User: The target is a nuclear transport factor 2 family protein from Dermabacter.

Target sequence: MTQNPSHDSSSLSRDEDKRLRELAEALQLDVQDFTAEWDAFTAVFTVADGLDGLTLQQVDPIFYLKNGAFTHGVFSRKILEVPVVRYVEARSHDRPFDIAVVFFTYDAETKGIETRVFWDNEAVTFLVTPDTWTSVAQVANPYREKKA

Starting minibinder sequence: MKYLLKAYLEKDGVHTYLSEKDVEFSDEELAGDIFDLGYDVADIIIDELGIDLDPDYFNVNVSGQPAKDLSKLDEMKFMFIDKKNAYIVTLIKQ

The predicted pose of the binder on its target:
């Protein structure tokens, strides 16, 4: 076995890959504005129905150091809504859903991007609230495997 | 409809009380999107706390999944995050 395929981002169609690149480009300004040191971030996006169709309801960027520390940052929901929604729509493959949560992870050293998309009941387990955000940050930590 | 707004500074899981205020929201505001209400709440805490939330660079997190009718919620909880701090704000229906 040379590799275990990633279900989320390693087998993207051409359209999905295009939307992922557009999302990555949209993130650049927000990432540049985060001033503390970081080794990786995971942005958690929550997409669900709003009053006028699908909307980006939450953006929760979490910046990690390899030592296990993490901080919640801030990204612009206004700038990110279209690219996030379009990425989620592409990943849905026209299947209906009520809610999606996206983990978008970027490693500053490798420049690697990975995403995972969770749907409906699975997405609900990763909703970020004032009470759950640190628990979700631990699950989304790209360095968590080094600790286990 | 009338709520008690309580604001806290959040740091490392510790909530430090900052202020509270009686606030009122119209039926129209409560029939709308919880995130739109969240930005109205942000305006209130900017004034109440004298803080500088950048309107292009703060984020709003809300409790649970958004309800379609906010007037039916006894409590709404928001987290506002800017480049410096995180704030927890609770609206408690009166």
């Amino acid at each position: 076995m040379t590799q275990n395929p990633s279900h989320d981002s390693s087998s993207l169609s051409r359209d999905e890959d295009k939307r992922l690149r557009e999302l990555a480009e949209a993130l650049q300004l927000d990432v540049q504005d985060f001033t503390a040191e970081w080794d990786a971030f995971t942005a958690v996006f929550t997409v669900a129905d709003g009053l006028d169709g699908l909307t980006l309801q939450q953006v929760d960027p979490i910046f990690y150091l390899k030592n296990g520390a993490f901080t919640h940052g801030v990204f612009s929901r206004k700038i990110l809504e279209v690219p996030v929604v379009r990425y989620v729509e592409a990943r849905s493959h026209d299947r209906p859903f009520d809610i999606a949560v996206v983990f978008f992870t970027y490693d500053a050293e490798t420049k690697g991007i990975e995403t995972r998309v969770f749907w409906d009941n699975e997405a609900v387990t990763f909703l970020v609230t004032p009470d759950t955000w640190t628990s979700v940050a631990q699950v989304a930590n790209p360095y968590r495997e080094k600790k286990a | 409809m009338k709520y008690l707004l309580k604001a806290y500074l959040e740091k490392d899981g510790v909530h430090t009380y900052l202020s509270e205020k009686d606030v009122e929201f119209s039926d129209e505001e409560l029939a709308g999107d919880i995130f739109d209400l969240g930005y109205d709440v942000a305006d209130i805490i900017i004034d109440e706390l004298g803080i500088d939330l950048d309107p292009d660079y703060f984020n709003v997190n809300v409790s649970g999944q958004p309800a379609k009718d906010l007037s039916k919620l006894d409590e709404m909880k928001f987290m506002f995050i800017d480049k410096k701090n995180a704030y927890i704000v609770t609206l408690i229906k009166q």

Reply: All structures and binding outcomes here are computed predictions, not measurements.

User: Would leucine in place of the binder's Ile88 hurt how it sticks to the target?

Reply: Yes, it's predicted to hurt badly. Ile88, on strand 5, only grazes target Pro130, and with leucine the binder has no reliable placement. That faint contact doesn't explain the loss. The start remains the reference, the best design so far.

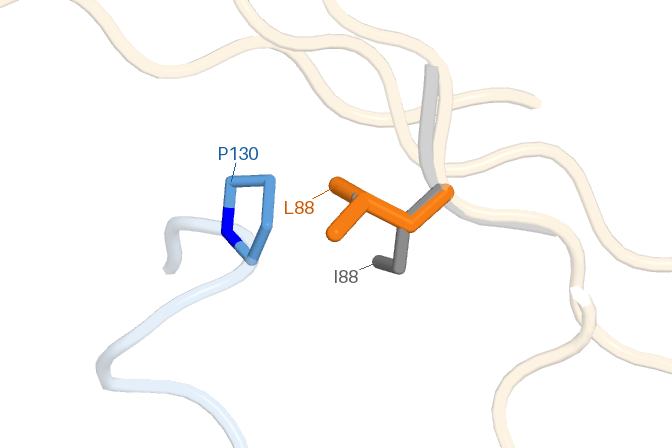
Leucine (orange) in place of Ile88 (gray), overlaid on the earlier pose beside target Pro130 (blue). Here and below, any dashes link polar atoms that lie close in one sampled model; some don't hold up in repeat predictions, and the text doesn't count them.

User: Say what isoleucine in place of Phe35 does to the interaction.

Reply: It's expected to loosen it. Phe35, on helix 2, rests against target Gln57, Gln58 and Arg77. The variant's pose is uncertain, perhaps because isoleucine cannot cover that patch as a flat ring does.

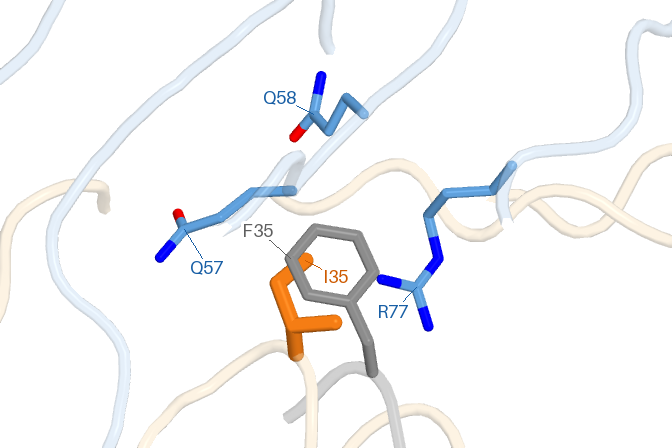
Isoleucine in place of Phe35, with target Gln57, Gln58 and Arg77.

User: With phenylalanine in place of Asp82, is binding increased, decreased or unchanged?

Reply: Decreased, by prediction. This loop aspartate just brushes target Val74, and the variant finds no convincing pose. The loop may prefer a small polar residue.

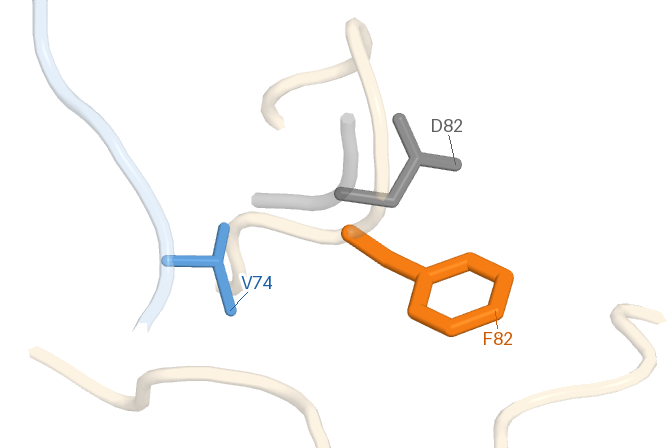
Phenylalanine in place of Asp82, with target Val74.

User: Is leucine in place of Pro66 a favorable mutation?

Reply: Yes, it's predicted to be, and it becomes the reference. This loop position leaves target Gln57 and lightly touches target Ile99 and Leu127. The binder shifts: its Asn59 and Asn61 lose hydrogen bonds, but its Tyr57 meets target Val74 and its Asn59 meets target Gln58 and Thr129. The gain may come from that repacking.

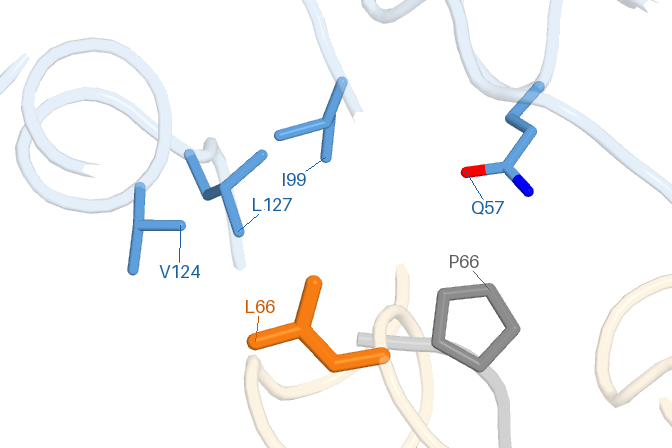
Leucine in place of Pro66, with target Gln57, Ile99, Val124 and Leu127.

User: Where does the variant with valine in place of Lys77 stand?

Reply: Far behind the reference in predicted binding. Lys77, on strand 4, lies against target Pro130 and forms a salt bridge with target Asp131. Valine keeps only the proline contact and the pose moves, suggesting that the charge pair matters.

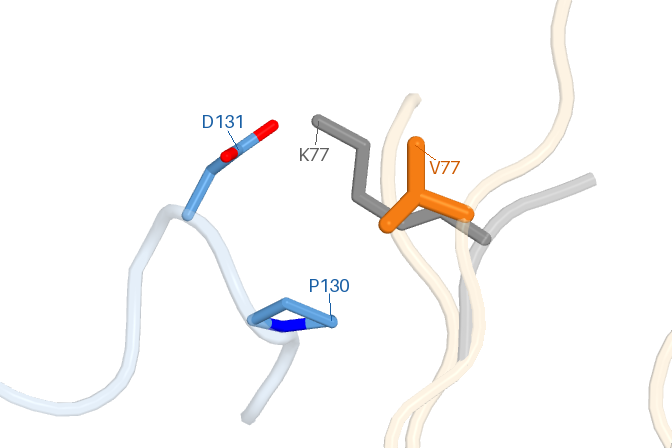
Valine in place of Lys77, with target Pro130 and Asp131.

User: Would valine in place of Leu66 hurt binding?

Reply: Yes, it's predicted to hurt. Valine still grazes target Leu127 but no longer Ile99, and binder Asn59 loses its packing against target Thr129. Leucine's longer reach may help seat the binder.

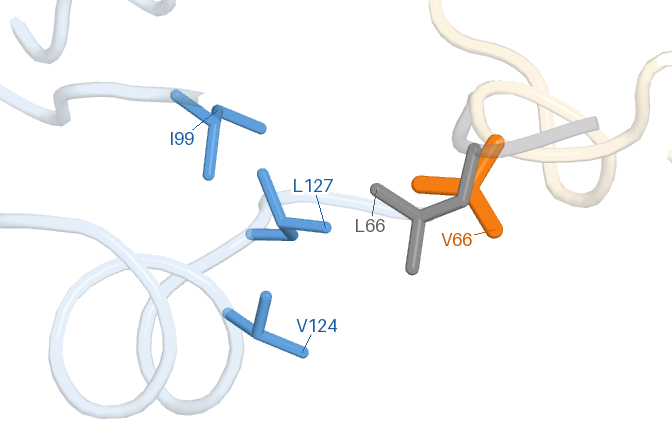
Valine in place of Leu66, with target Ile99, Val124 and Leu127.

User: What does alanine in place of Val60 do to the interaction?

Reply: Nothing notable; the modelled interaction holds. This strand 3 residue hydrogen-bonds to target Gln58 through its backbone, which alanine does too. The reference keeps valine.

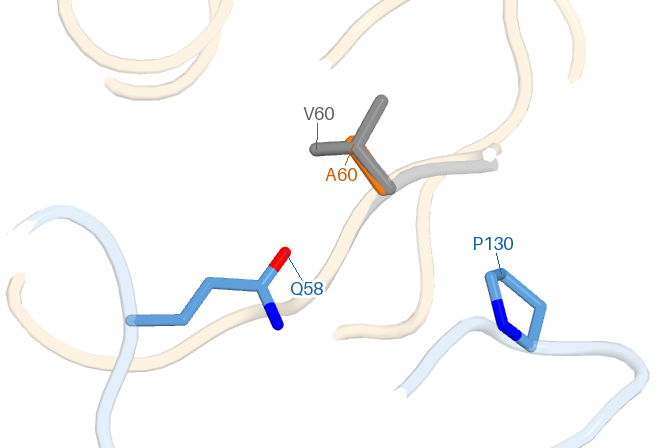
Alanine in place of Val60, with target Gln58 and Pro130.

User: Classify the effect on binding of leucine in place of Ile88, now alongside Leu66.

Reply: Greatly increased, by prediction, making this the reference. Leucine settles against target Pro130, which isoleucine only skims. The pose shifts, and binder Asn59 trades target Gln58, Asp60 and Thr129 for Val59, Val74 and a hydrogen bond to the Phe75 backbone. The same mutation fares badly with Pro66, so its value appears to depend on the pose that Leu66 allows.

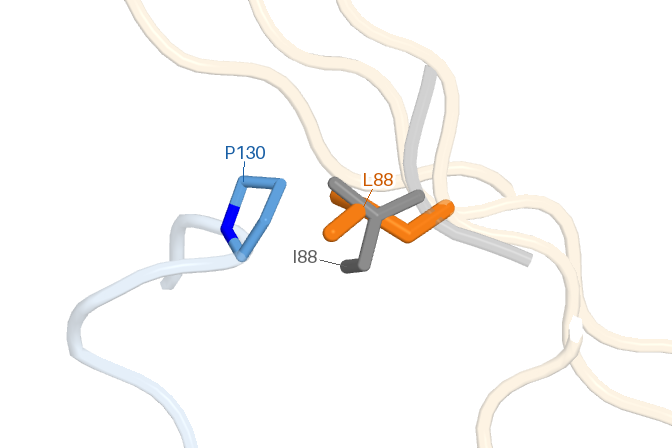
Leucine in place of Ile88, with target Pro130.

User: Is tyrosine in place of Asn61 favorable?

Reply: No, it's predicted to be unfavorable. Asn61, on strand 3, hydrogen-bonds to target Asp60 and touches Val128 and Thr129. Tyrosine keeps these and adds target Gln58 and Pro130, but binder Asn59, Val62 and Ile81 each lose a contact. Despite other gains, the bulky ring may disturb its neighbors.

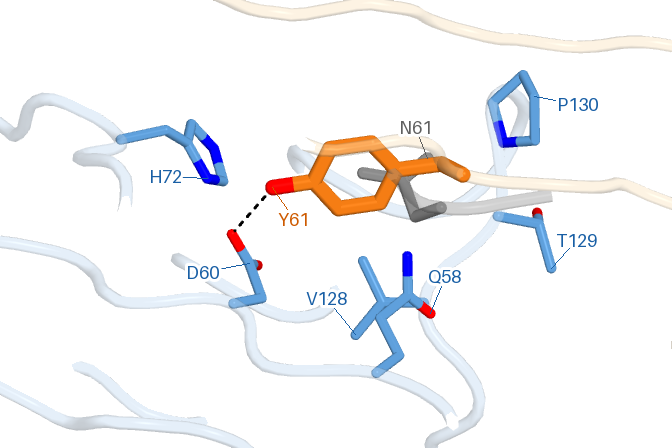
Tyrosine in place of Asn61, with target Gln58, Asp60, Val128, Thr129 and Pro130.

User: Where does glutamine in place of Ile81 leave the binder?

Reply: Far behind the reference, as modelled. Ile81, on strand 4, leans on target His72. Glutamine meets target Val74 instead, while binder Asn59 loses its hold on target Val74 and Phe75. A nonpolar side chain probably suits the histidine ring better.

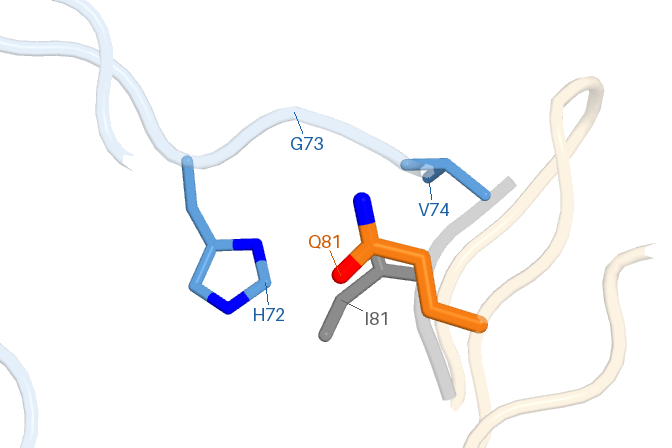
Glutamine in place of Ile81, with target His72, Gly73 and Val74.

User: Would threonine in place of Asp56 hurt binding?

Reply: Yes, a large loss is expected. The loop aspartate hardly reaches target Ser76, and threonine makes no lasting contact. Binder Asn59 also lets go of target Val59, Val74 and Phe75, so the effect may be indirect, through the loop's shape.

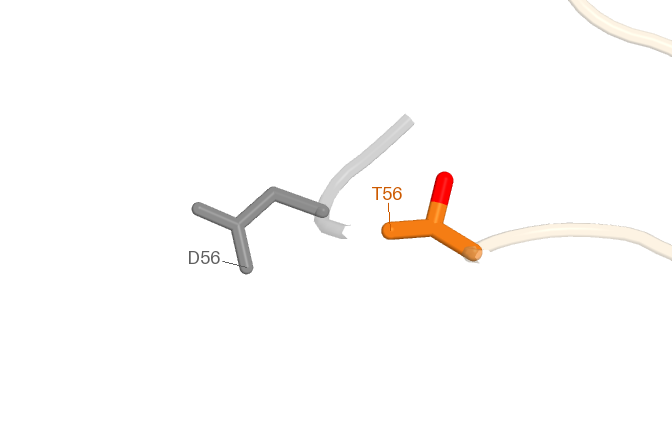
Threonine in place of Asp56, with the old binder overlaid on the new pose.

User: Say what leucine in place of Asn61 does to the interaction.

Reply: Little; it's predicted to hold. Leucine gives up the hydrogen bond to target Asp60 and adds packing against target Gln58, Pro130 and Trp133, while binder Asn59 and Val62 each lose a contact. Gains and losses seem to cancel, and the reference is unchanged.

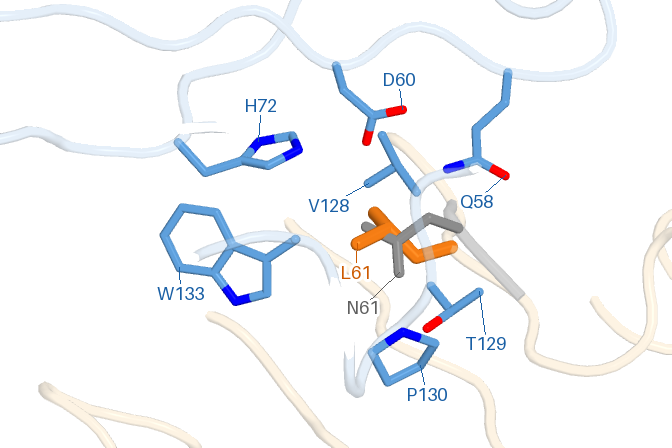
Leucine in place of Asn61, with target Gln58, Asp60, Pro130 and Trp133.

User: Classify the effect on binding of leucine in place of Lys77.

Reply: Sharply decreased, by prediction. No dependable pose emerges. Leucine offers a nonpolar surface but cannot replace the salt bridge to target Asp131, which is the likely cause.

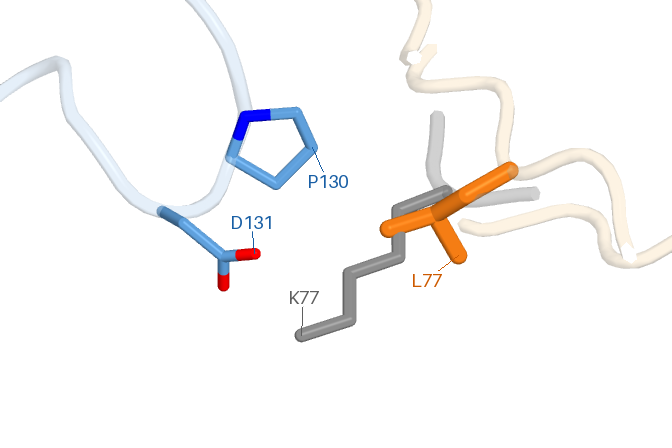
Leucine in place of Lys77, with target Pro130 and Asp131.

User: Is valine in place of Met79 favorable?

Reply: No, it's computed to be very unfavorable. Met79, on strand 4, presses against target Pro130, and the variant cannot be placed with confidence. Valine may be too short to bridge the gap.

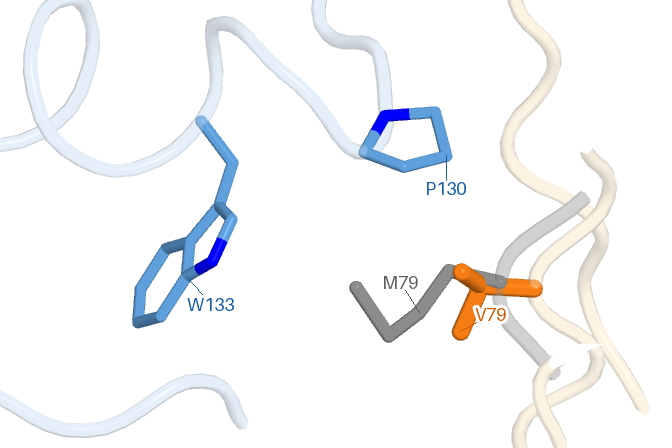
Valine in place of Met79, with target Pro130 and Trp133.

User: Where does the variant with serine in place of Asn61 stand?

Reply: Ahead of the reference in predicted binding, so it takes over. Asparagine's contacts with target Asp60, Val128 and Thr129 fade to light touches, while binder Lys83 gains packing against target Asp33. With tyrosine behind and leucine level, a smaller residue here may let the rest of the interface settle.

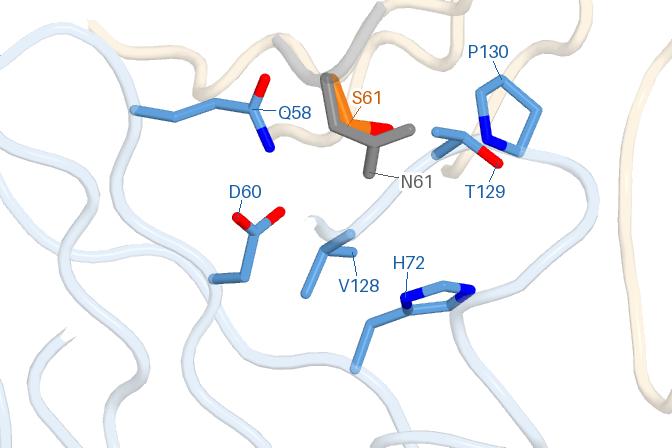
Serine in place of Asn61, with target Gln58, Asp60, Val128, Thr129 and Pro130.

User: Would isoleucine in place of Asp82 hurt binding?

Reply: Yes, it's predicted to hurt severely, leaving no trustworthy pose. Aspartate's slight contact with target Val74 doesn't account for that. As with phenylalanine, a hydrophobic side chain may unsettle the loop.

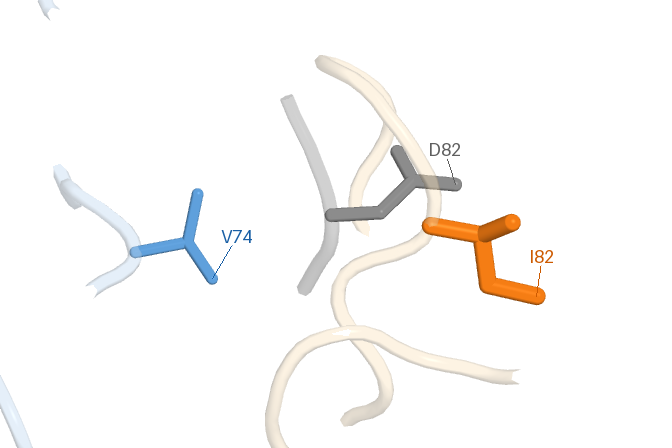
Isoleucine in place of Asp82, overlaid on the earlier pose beside target Val74.

User: What does glutamine in place of Glu10 do to the interaction?

Reply: Nothing notable is expected. This strand 1 position swaps a hydrogen bond to target His72 for a brush with Trp133. Binder Ser61 gains a hydrogen bond to target Asp60, and binder Met79 meets target Trp133, possibly compensating. The reference keeps glutamate.

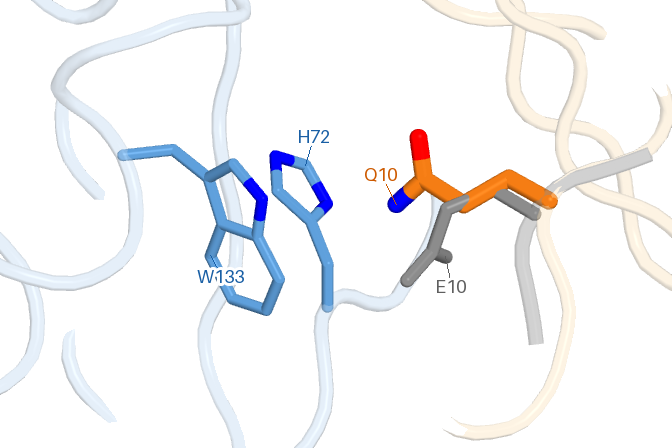
Glutamine in place of Glu10, with target His72 and Trp133.

User: Classify the effect on binding of histidine in place of Lys77.

Reply: Greatly decreased, as modelled, with no settled pose. Histidine is shorter and mostly uncharged at neutral pH, so it probably cannot pair with target Asp131 as lysine does.

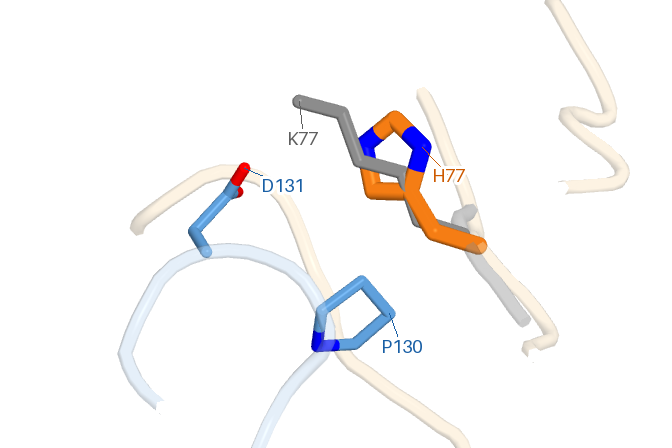
Histidine in place of Lys77, overlaid on the earlier pose beside target Pro130 and Asp131.

User: Which variant ranks best overall?

Reply: The one with serine in place of Asn61 and leucines in place of Pro66 and Ile88. It is predicted to bind far better than the start, with a confidently modelled interface.

Its sequence: MKYLLKAYLEKDGVHTYLSEKDVEFSDEELAGDIFDLGYDVADIIIDELGIDLDPDYFNVSVSGQLAKDLSKLDEMKFMFIDKKNAYLVTLIKQ

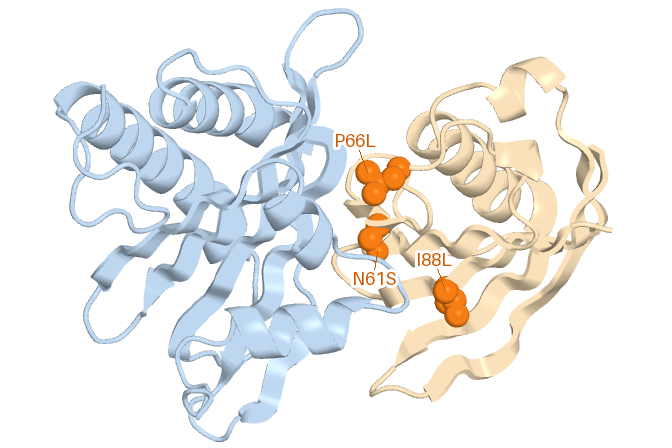
The final complex, with the target pale blue, the binder pale orange and the side chains that differ from the start as orange spheres.

User: What does this target want from a binder?

Reply: The predictions favor a long, positive side chain at binder position 77 for target Asp131, and nonpolar packing nearby: Met79 and Leu88 on target Pro130, Ile81 on target His72, and Leu66 on target Val124 and Leu127. Leu88 helps alongside Leu66 but hurts alongside Pro66. They also favor aromatic Phe35 against target Gln57 and Gln58, and a small residue at binder position 61.

Other modelled contacts are untested by mutation. Binder Tyr39, Tyr57, Asn59 and Gln65 hydrogen-bond to target Arg77, Asp30, the Phe75 backbone and Gln58, respectively, and binder Lys83 pairs with target Asp33.

On the binder, alanine at 60 and glutamine at 10 appear tolerated. The predictions argue against removing the charge at 77, shrinking 35, 66 or 79, making 81 polar, putting a large ring at 61, or replacing the loop aspartates at 56 and 82, even though those two scarcely meet the target.